Substitutions in a nanobody directed at a DUF4878 protein

The target was a DUF4878 domain-containing protein from Actinomycetes.

Target sequence: MAAAVTGVLVLRDSDPGAEPGAKGARKLVMAYIDALADDDMREACHLLHPKVASSMAQADGGCPGAMRSQTGDRLSGKERSKVGDIDVGAARVEGEGKVARVEVSAGSGGSRKSTVTVERVDGHWRVLED

Starting nanobody, numbered sequentially: QVQLQESGGGLVQPGGSLRLSCTASESSFIIMNMGWYRQISGKERELVARILYFLPFEDYSDSVKGRFTITRDNTKNTVYLQMNSLKRGDTAVYYCNAFVPSESSQPNIWGQGTQVTVSS

A model of the two together, with the target as the first chain:
């Protein structure tokens, strides 16, 4: 087994998005951001809503290729550090537990805020928009 | 099919401001990003600003950073470009763009273009 680097470890959920409710939605968004920070576009695509991933799969290189075309070299070096500084905030569950909006913030001083929309599909939260 | 409706543009003095807007028609297609490109006379179309829908960043050309701001309406498929501190070199036709990767041969959808002229 490969040894983990000592210090602060970020534990990954082995089945992200399975937990219902706001807590599960937050965990899914954290897993998605972690995948982006690791430049793991296959994992990022796995966490997308199936209809989003299917749409992207039509591009050259499939869904991972489409995601990399948006990042270019942006996530190598300085930009990976910026993704790692993204904070996942509150989740508001809607649509009878099937939709959630999860606040994320980033940037110097934490001033940039946006919302990630997730939806339950076959018992798992998945990224739909934003 | 995704269709884009643009508005805004016009003539302003150096140092002035304009706001462009672009609304994508409702559809079953997934938009991956939206934004603006511009074509300065005699040059190729270049990126100005875009919002990446599945990444937590906006993308700006270096020439507009700190002066232009792109934002998205939370409840609509509308993006806005606030252009402040306009310079003569910003004079161009500005085109709204949406990237829709499910389009087989034409994943980039373009608006009709909006003239922005910065002149005294």
């Amino acid at each position: 087994m490969a040894a983990a680097v000592t210090g602060v470890l970020v534990l990954r959920d082995s089945d992200p998005g399975a937990e219902p409710g706001a807590k599960g939605a937050r965990k899914l968004v954290m897993a998605y951001i972690d995948a982006l920070a690791d430049d793991d576009m296959r994992e990022a695509c796995h966490l997308l809503h199936p209809k989003v991933a299917s749409s992207m799969a039509q591009a050259d290189g499939g869904c991972p290729g489409a995601m990399r075309s948006q990042t270019g070299d942006r996530l190598s070096g300085k930009e990976r550090s910026k993704v790692g500084d993204i904070d996942v905030g509150a989740a508001r569950v809607e649509g009878e537990g099937k939709v959630a909006r999860v606040e994320v913030s980033a940037g110097s001083g934490g001033s940039r805020k946006s919302t990630v929309t997730v939806e339950r599909v076959d018992g798992h939260w998945r990224v739909l928009e934003d | 099919q995704v269709q884009l409706q643009e508005s805004g543009g016009g003539l302003v003095q150096p140092g002035g401001s304009l706001r462009l807007s672009c609304t994508a028609s409702e559809s079953s297609f997934i938009i991956m990003n939206m934004g603006w490109y511009r074509q300065i006379s005699g040059k190729e179309r270049e990126l100005v600003a875009r919002i990446l829908y599945f990444l937590p960043f906006e993308d700006y050309s270096d020439s507009v950073k700190g002066r232009f701001t792109i934002t998205r309406d939370n409840t609509k498929n509308t993006v806005y470009l606030q252009m402040n501190s306009l310079k003569r070199g910003d004079t161009a036709v500005y085109y709204c763009n949406a990237f829709v990767p499910s389009e087989s041969s034409q994943p980039n959808i373009w608006g009709q273009g909006t003239q922005v002229t910065v002149s005294s």

Nothing was measured in a laboratory, and every structure and outcome here is a computed prediction.

In the first round, introducing L52F raised the binder's predicted affinity for the target. Leu52, in CDR2, had only grazed target Gln70, whereas phenylalanine lay against both Gln70 and Thr71, probably because its broad ring covered more of that helix. Binder Arg50 gained a hydrogen bond to the Gln70 backbone, and binder Phe54 and Pro56 reached target Met67 and Leu36, respectively, although binder Leu55 left Thr71. This variant became the current lead.

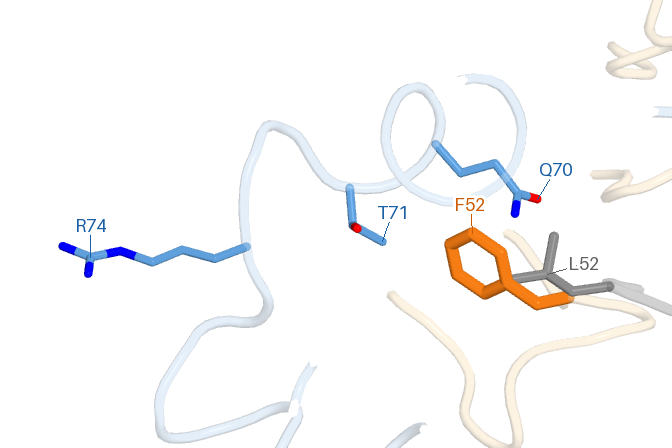
L52F beside target Gln70, Thr71 and Arg74, with the old side chain gray, the new one orange and target residues blue. These views use one predicted model apiece and draw its polar contacts as dashes; the text goes by what most predictions agree on, which may be fewer bonds.

The F52H+P56V+D59V variant was predicted to bind far worse than the current lead. It could not be placed reliably on the target. It replaced the Phe52 ring with a more polar one and removed Pro56, which had rested on target Leu36, Val83 and Ile86. Any relief from removing Asp59, near the like-charged target Glu79, apparently did not compensate.

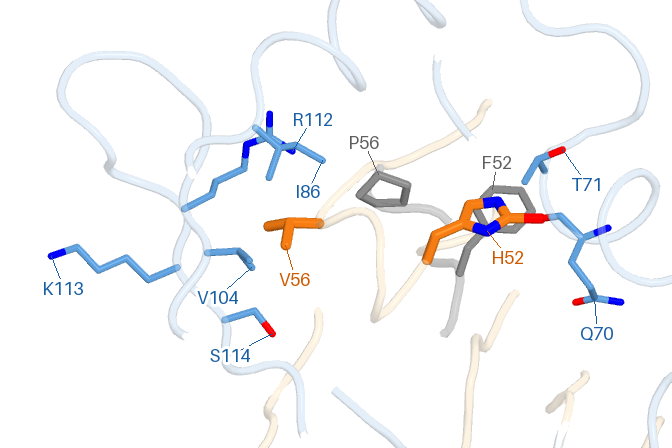
P56V and F52H near target Gln70, Thr71 and Ile86.

From what the model said, Y53N+F54Y+L55F likely diminished binding. In CDR2, Asn53 remained peripheral, Tyr54 added hydrogen bonds to target Gln70 and the Leu128 backbone, and Phe55 extended beyond target Leu36 to Thr71, Leu75 and Val83. However, binder Asn33 and Arg50 lost their hydrogen bonds to Gln70, which may have outweighed the gains.

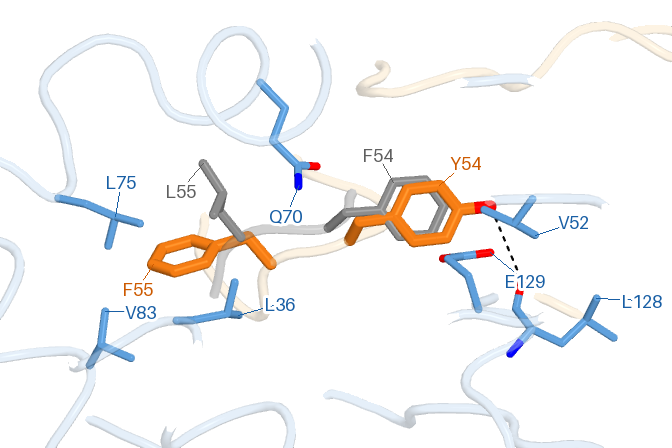
F54Y and L55F among target Leu36, Val52, Gln70 and Leu128.

According to the prediction, F54M made the binder far worse at holding the target. Methionine kept the backbone hydrogen bond to target Tyr32 but lost the ring's packing against target Val52, Met56 and Met67, and the bonding around Gln70 was disturbed. Both side chains are hydrophobic, so this site probably needed the shape and rigidity of a ring as well.

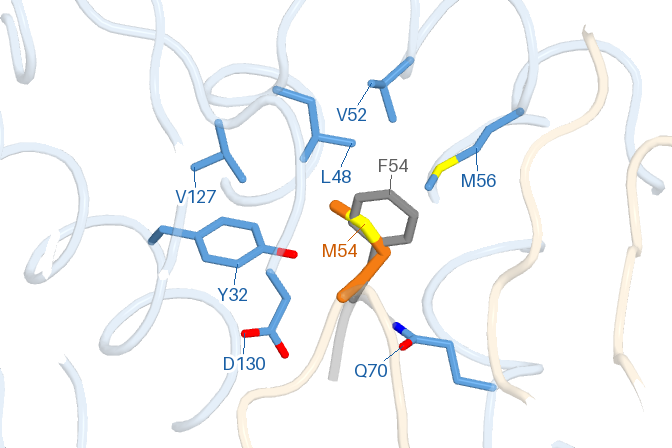
F54M near target Tyr32, Leu48, Val52 and Met56.

The computed outcome of Y53D+F99W+P101K was a large loss. No dependable pose emerged. In CDR3, Phe99 had lain against target Gln70 and Pro101 against target Met56. A charged lysine would plausibly suit that methionine poorly, and Asp53 could have repelled target Asp130, but the effects were not separable.

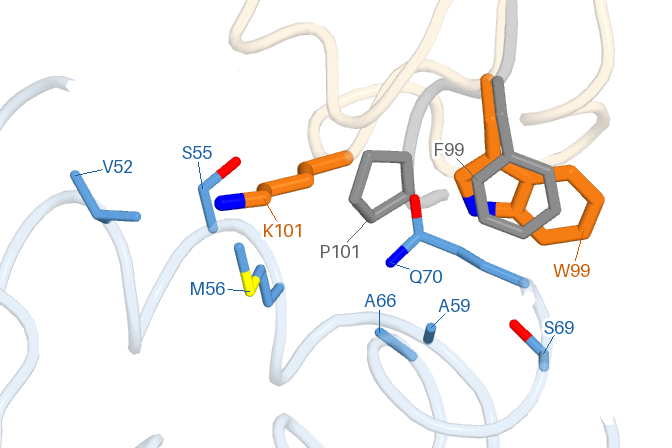
P101K and F99W, overlaid on the current lead's pose, near target Met56, Ser69 and Gln70.

Introducing Q106F lowered the predicted affinity. Neither side chain at this CDR3 position touched the target consistently. Binder Asn33 lost its hydrogen bond to target Gln70 and binder Phe57 left target Lys82, but the contacts did not reveal why.

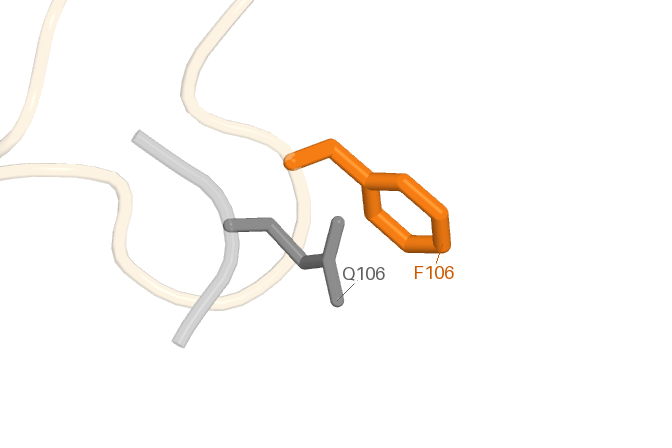
Q106F, with no target residue close enough to draw.

The F54W+F57P+S102Y variant was expected to bind far worse. Its position on the target was uncertain. Tryptophan may have been too bulky for the site of Phe54, while proline removed the Phe57 ring from target Leu75, Glu79, Lys82 and Val83. Ser102 had merely brushed target Gln58 and Ala59.

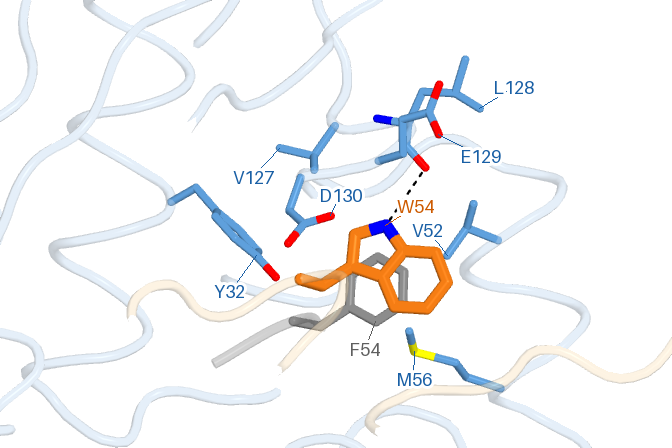
F54W near target Tyr32, Val52 and Met56.

The model indicated that Y53T+L55P+E103L likely diminished binding greatly. Thr53 made little contact, Pro55 still met target Leu36, and Leu103 lost the contact that Glu103 had made with target Gln58. The binder shifted, and its Phe54 and Pro56 left target Met67 and Leu36, respectively. Proline restricts the backbone and may have reshaped CDR2.

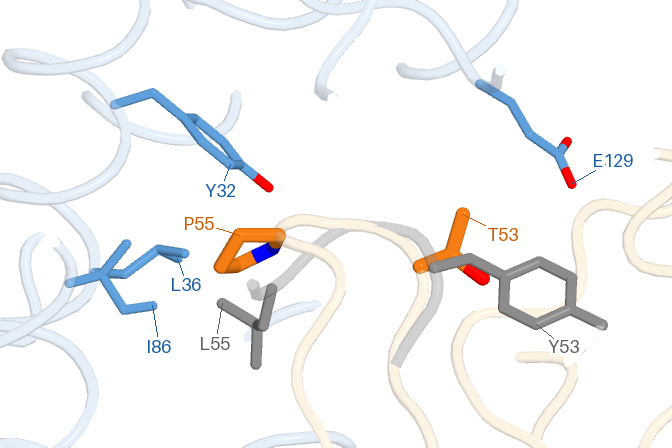
L55P and Y53T near target Leu36 and Glu129, with the old binder overlaid on the new pose.

By prediction, F52Q+D59N+S102Y left the binder far worse at holding the target. The model found no convincing arrangement. As in the second round, losing Phe52 from target Gln70 and Thr71 was a plausible cause, though the neutralized Asp59 and enlarged residue 102 may have contributed.

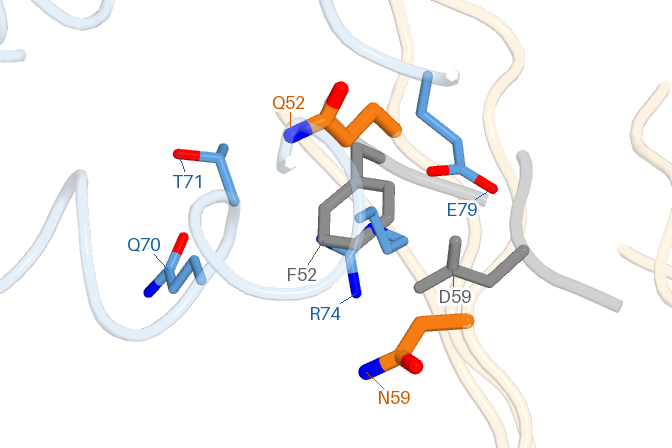
F52Q and D59N near target Gln70, Thr71 and Glu79.

For N33L+L55N+P101L, the predicted outcome was a large loss of engagement. The pose was unresolved. Leucine could not reproduce the side-chain hydrogen bond from Asn33, in CDR1, to target Gln70, and polar Asn55 would be a poor partner for target Leu36. The proline resting on target Met56 was also gone.

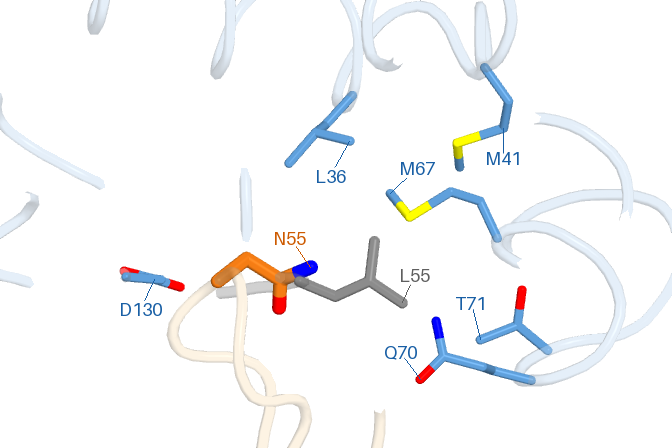
L55N, overlaid on the current lead's pose, near target Leu36, Met41 and Met67.

Introducing N33I+F57Y+E58L sharply lowered the predicted affinity. Again no reliable pose was obtained, and again a nonpolar residue had replaced the Asn33 amide that bonded to target Gln70. Tyr57 also brought a hydroxyl to a partly hydrophobic patch. Glu58 had bonded to target Lys82 through its backbone, which leucine could in principle do too.

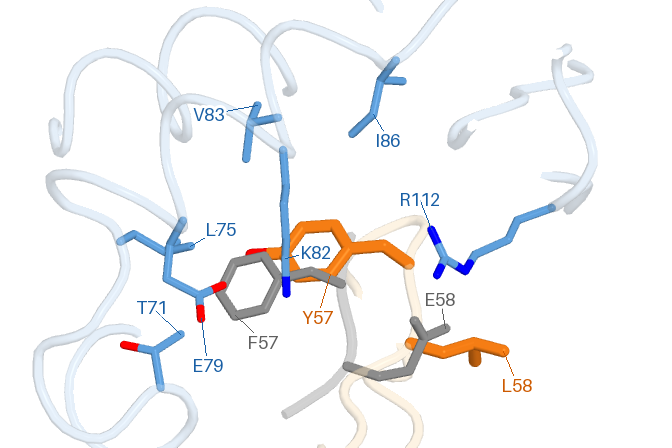
F57Y and E58L near target Leu75, Glu79, Lys82 and Val83.

The F99W variant was predicted to bind worse. Tryptophan still lay against target Gln70, but the binder moved, breaking the contacts of its Arg50 with the Gln70 backbone, Phe52 with target Thr71 and Phe54 with target Met67. In this background, the larger ring seemed to unseat CDR2.

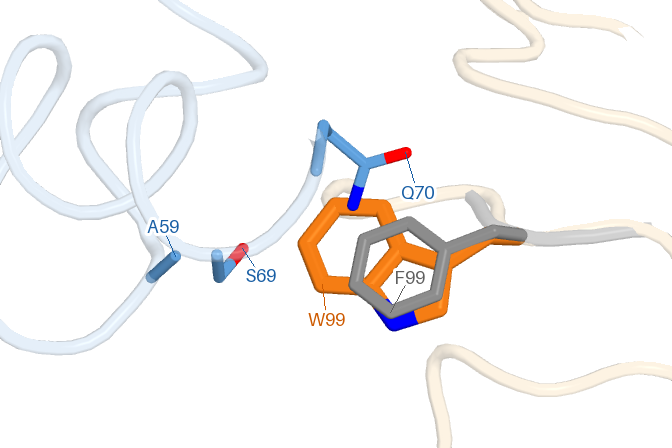
F99W near target Ala59, Ser69 and Gln70, with the old binder overlaid on the new pose.

From what the model said, Y53R+L55F+D59P likely weakened binding severely. No trustworthy complex formed. The substitutions altered the marginal contact of Tyr53 with target Asp130, enlarged the residue on target Leu36, and put a backbone-constraining proline near target Glu79.

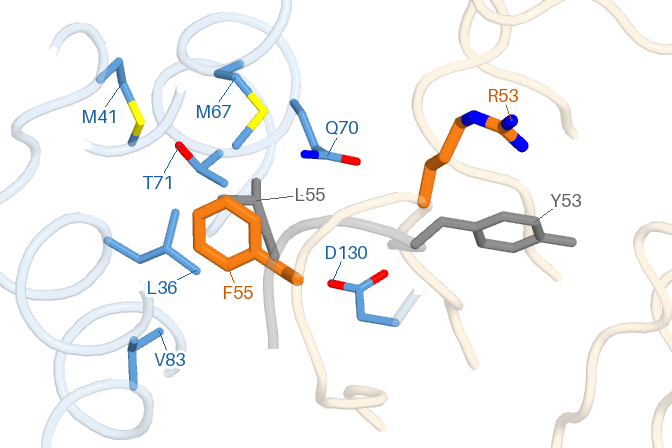
L55F and Y53R near target Leu36, Met67 and Asp130.

According to the prediction, F52R+Y53L+F99R made the binder hold the target far less well. Its placement was indeterminate. Besides replacing Tyr53, this round exchanged two rings that had packed against target Gln70 for flexible, charged chains, which probably could not supply the same flat surfaces.

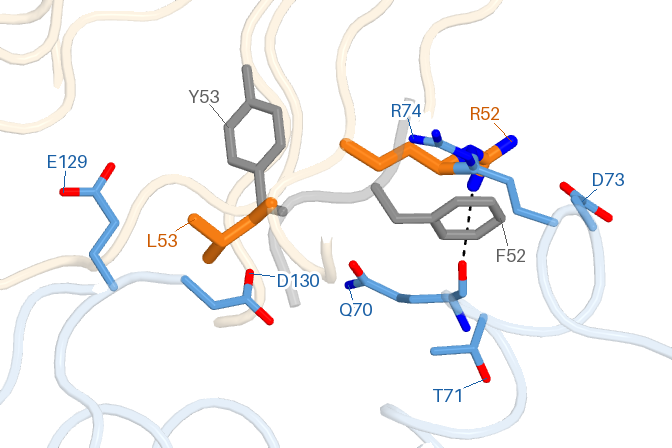
F52R and Y53L near target Gln70, Thr71 and Asp130.

The modelled outcome of Y53R alone was a large loss. Arginine might seem suited to nearby target Glu129 and Asp130, yet no credible pose resulted. The slight contact of Tyr53 with Asp130 did not explain this, and the tyrosine may instead have supported the shape of CDR2. This substitution could by itself account for the result of Y53R+L55F+D59P.

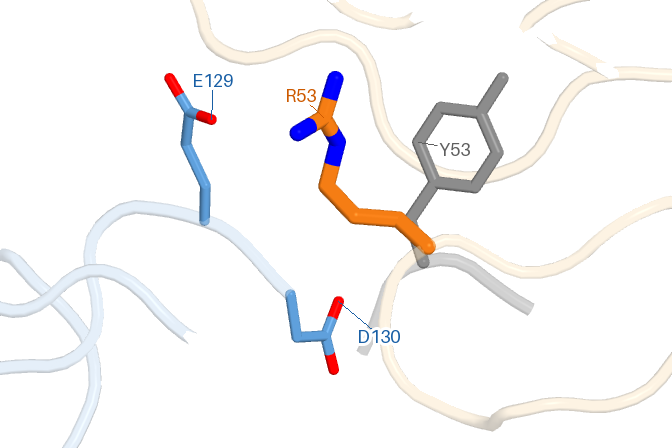
Y53R beside target Glu129 and Asp130.

Introducing P56L+F99W+S104R raised the predicted affinity. Leu56 kept the proline's contacts with target Leu36 and Ile86 and exchanged Val83 for Tyr32 and Val116, a hydrophobic setting suited to its longer side chain. Trp99 spanned target Ser69 and Gln70, while Arg104, like the serine before it, made no lasting contact. Binder Leu55 moved from target Leu36 to Met41, and binder Asp59 formed a salt bridge with target Lys82, although binder Arg50 and Arg72 lost hydrogen bonds to the target backbone. Because F99W alone had been unfavorable, the gain presumably depended on one or both companions, with Leu56 a plausible but unproven source. All three substitutions were retained.

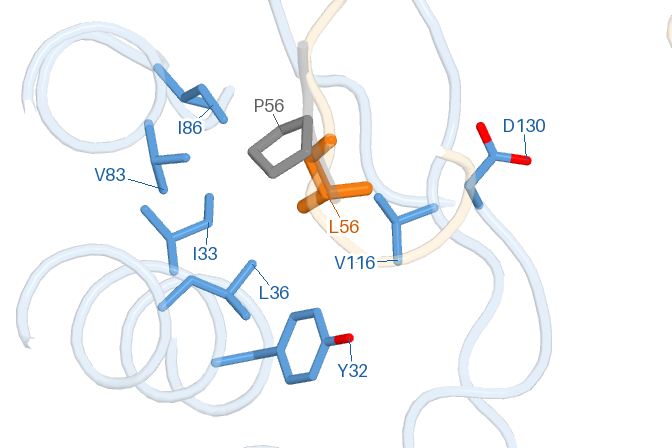
P56L among target Tyr32, Leu36, Ile86 and Val116.

The best design overall thus carried L52F+P56L+F99W+S104R. It was predicted to bind far better than the starting nanobody, with a confidently modelled interface.

Final sequence: QVQLQESGGGLVQPGGSLRLSCTASESSFIIMNMGWYRQISGKERELVARIFYFLLFEDYSDSVKGRFTITRDNTKNTVYLQMNSLKRGDTAVYYCNAWVPSERSQPNIWGQGTQVTVSS

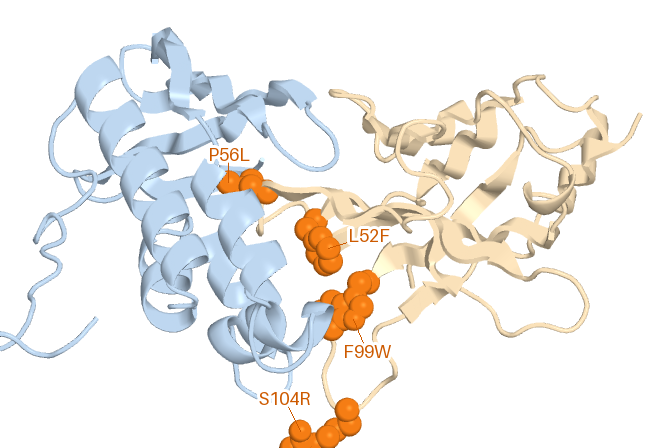
The final complex, with the target pale blue, the binder pale orange and side chains differing from the start as orange spheres.

For this target, the predictions favored a largely hydrophobic CDR2, with phenylalanine at binder position 52 against target Gln70 and Thr71, and at 54 among target Leu48, Val52, Met56 and Met67. The best design also placed Leu55 on target Met41, Leu56 among target Tyr32, Leu36, Ile86 and Val116, and Phe57 against target Glu79, Lys82 and Val83. Binder Ile30, Met32 and Pro101 supplied further nonpolar packing. Target Gln70 received a hydrogen bond from binder Asn33 and packing from an aromatic residue at 99, where tryptophan was favored only alongside P56L and S104R. Binder Asp59 and framework Arg72 formed salt bridges with target Lys82 and Asp130, respectively.

The predictions argued against methionine at binder position 54, arginine at 53 and phenylalanine at 106. Less conclusively, since the substitutions came in groups, they disfavored polar residues at 52, nonpolar residues at 33, other rings at 54, new prolines in CDR2, and other replacements of Tyr53 or Pro101.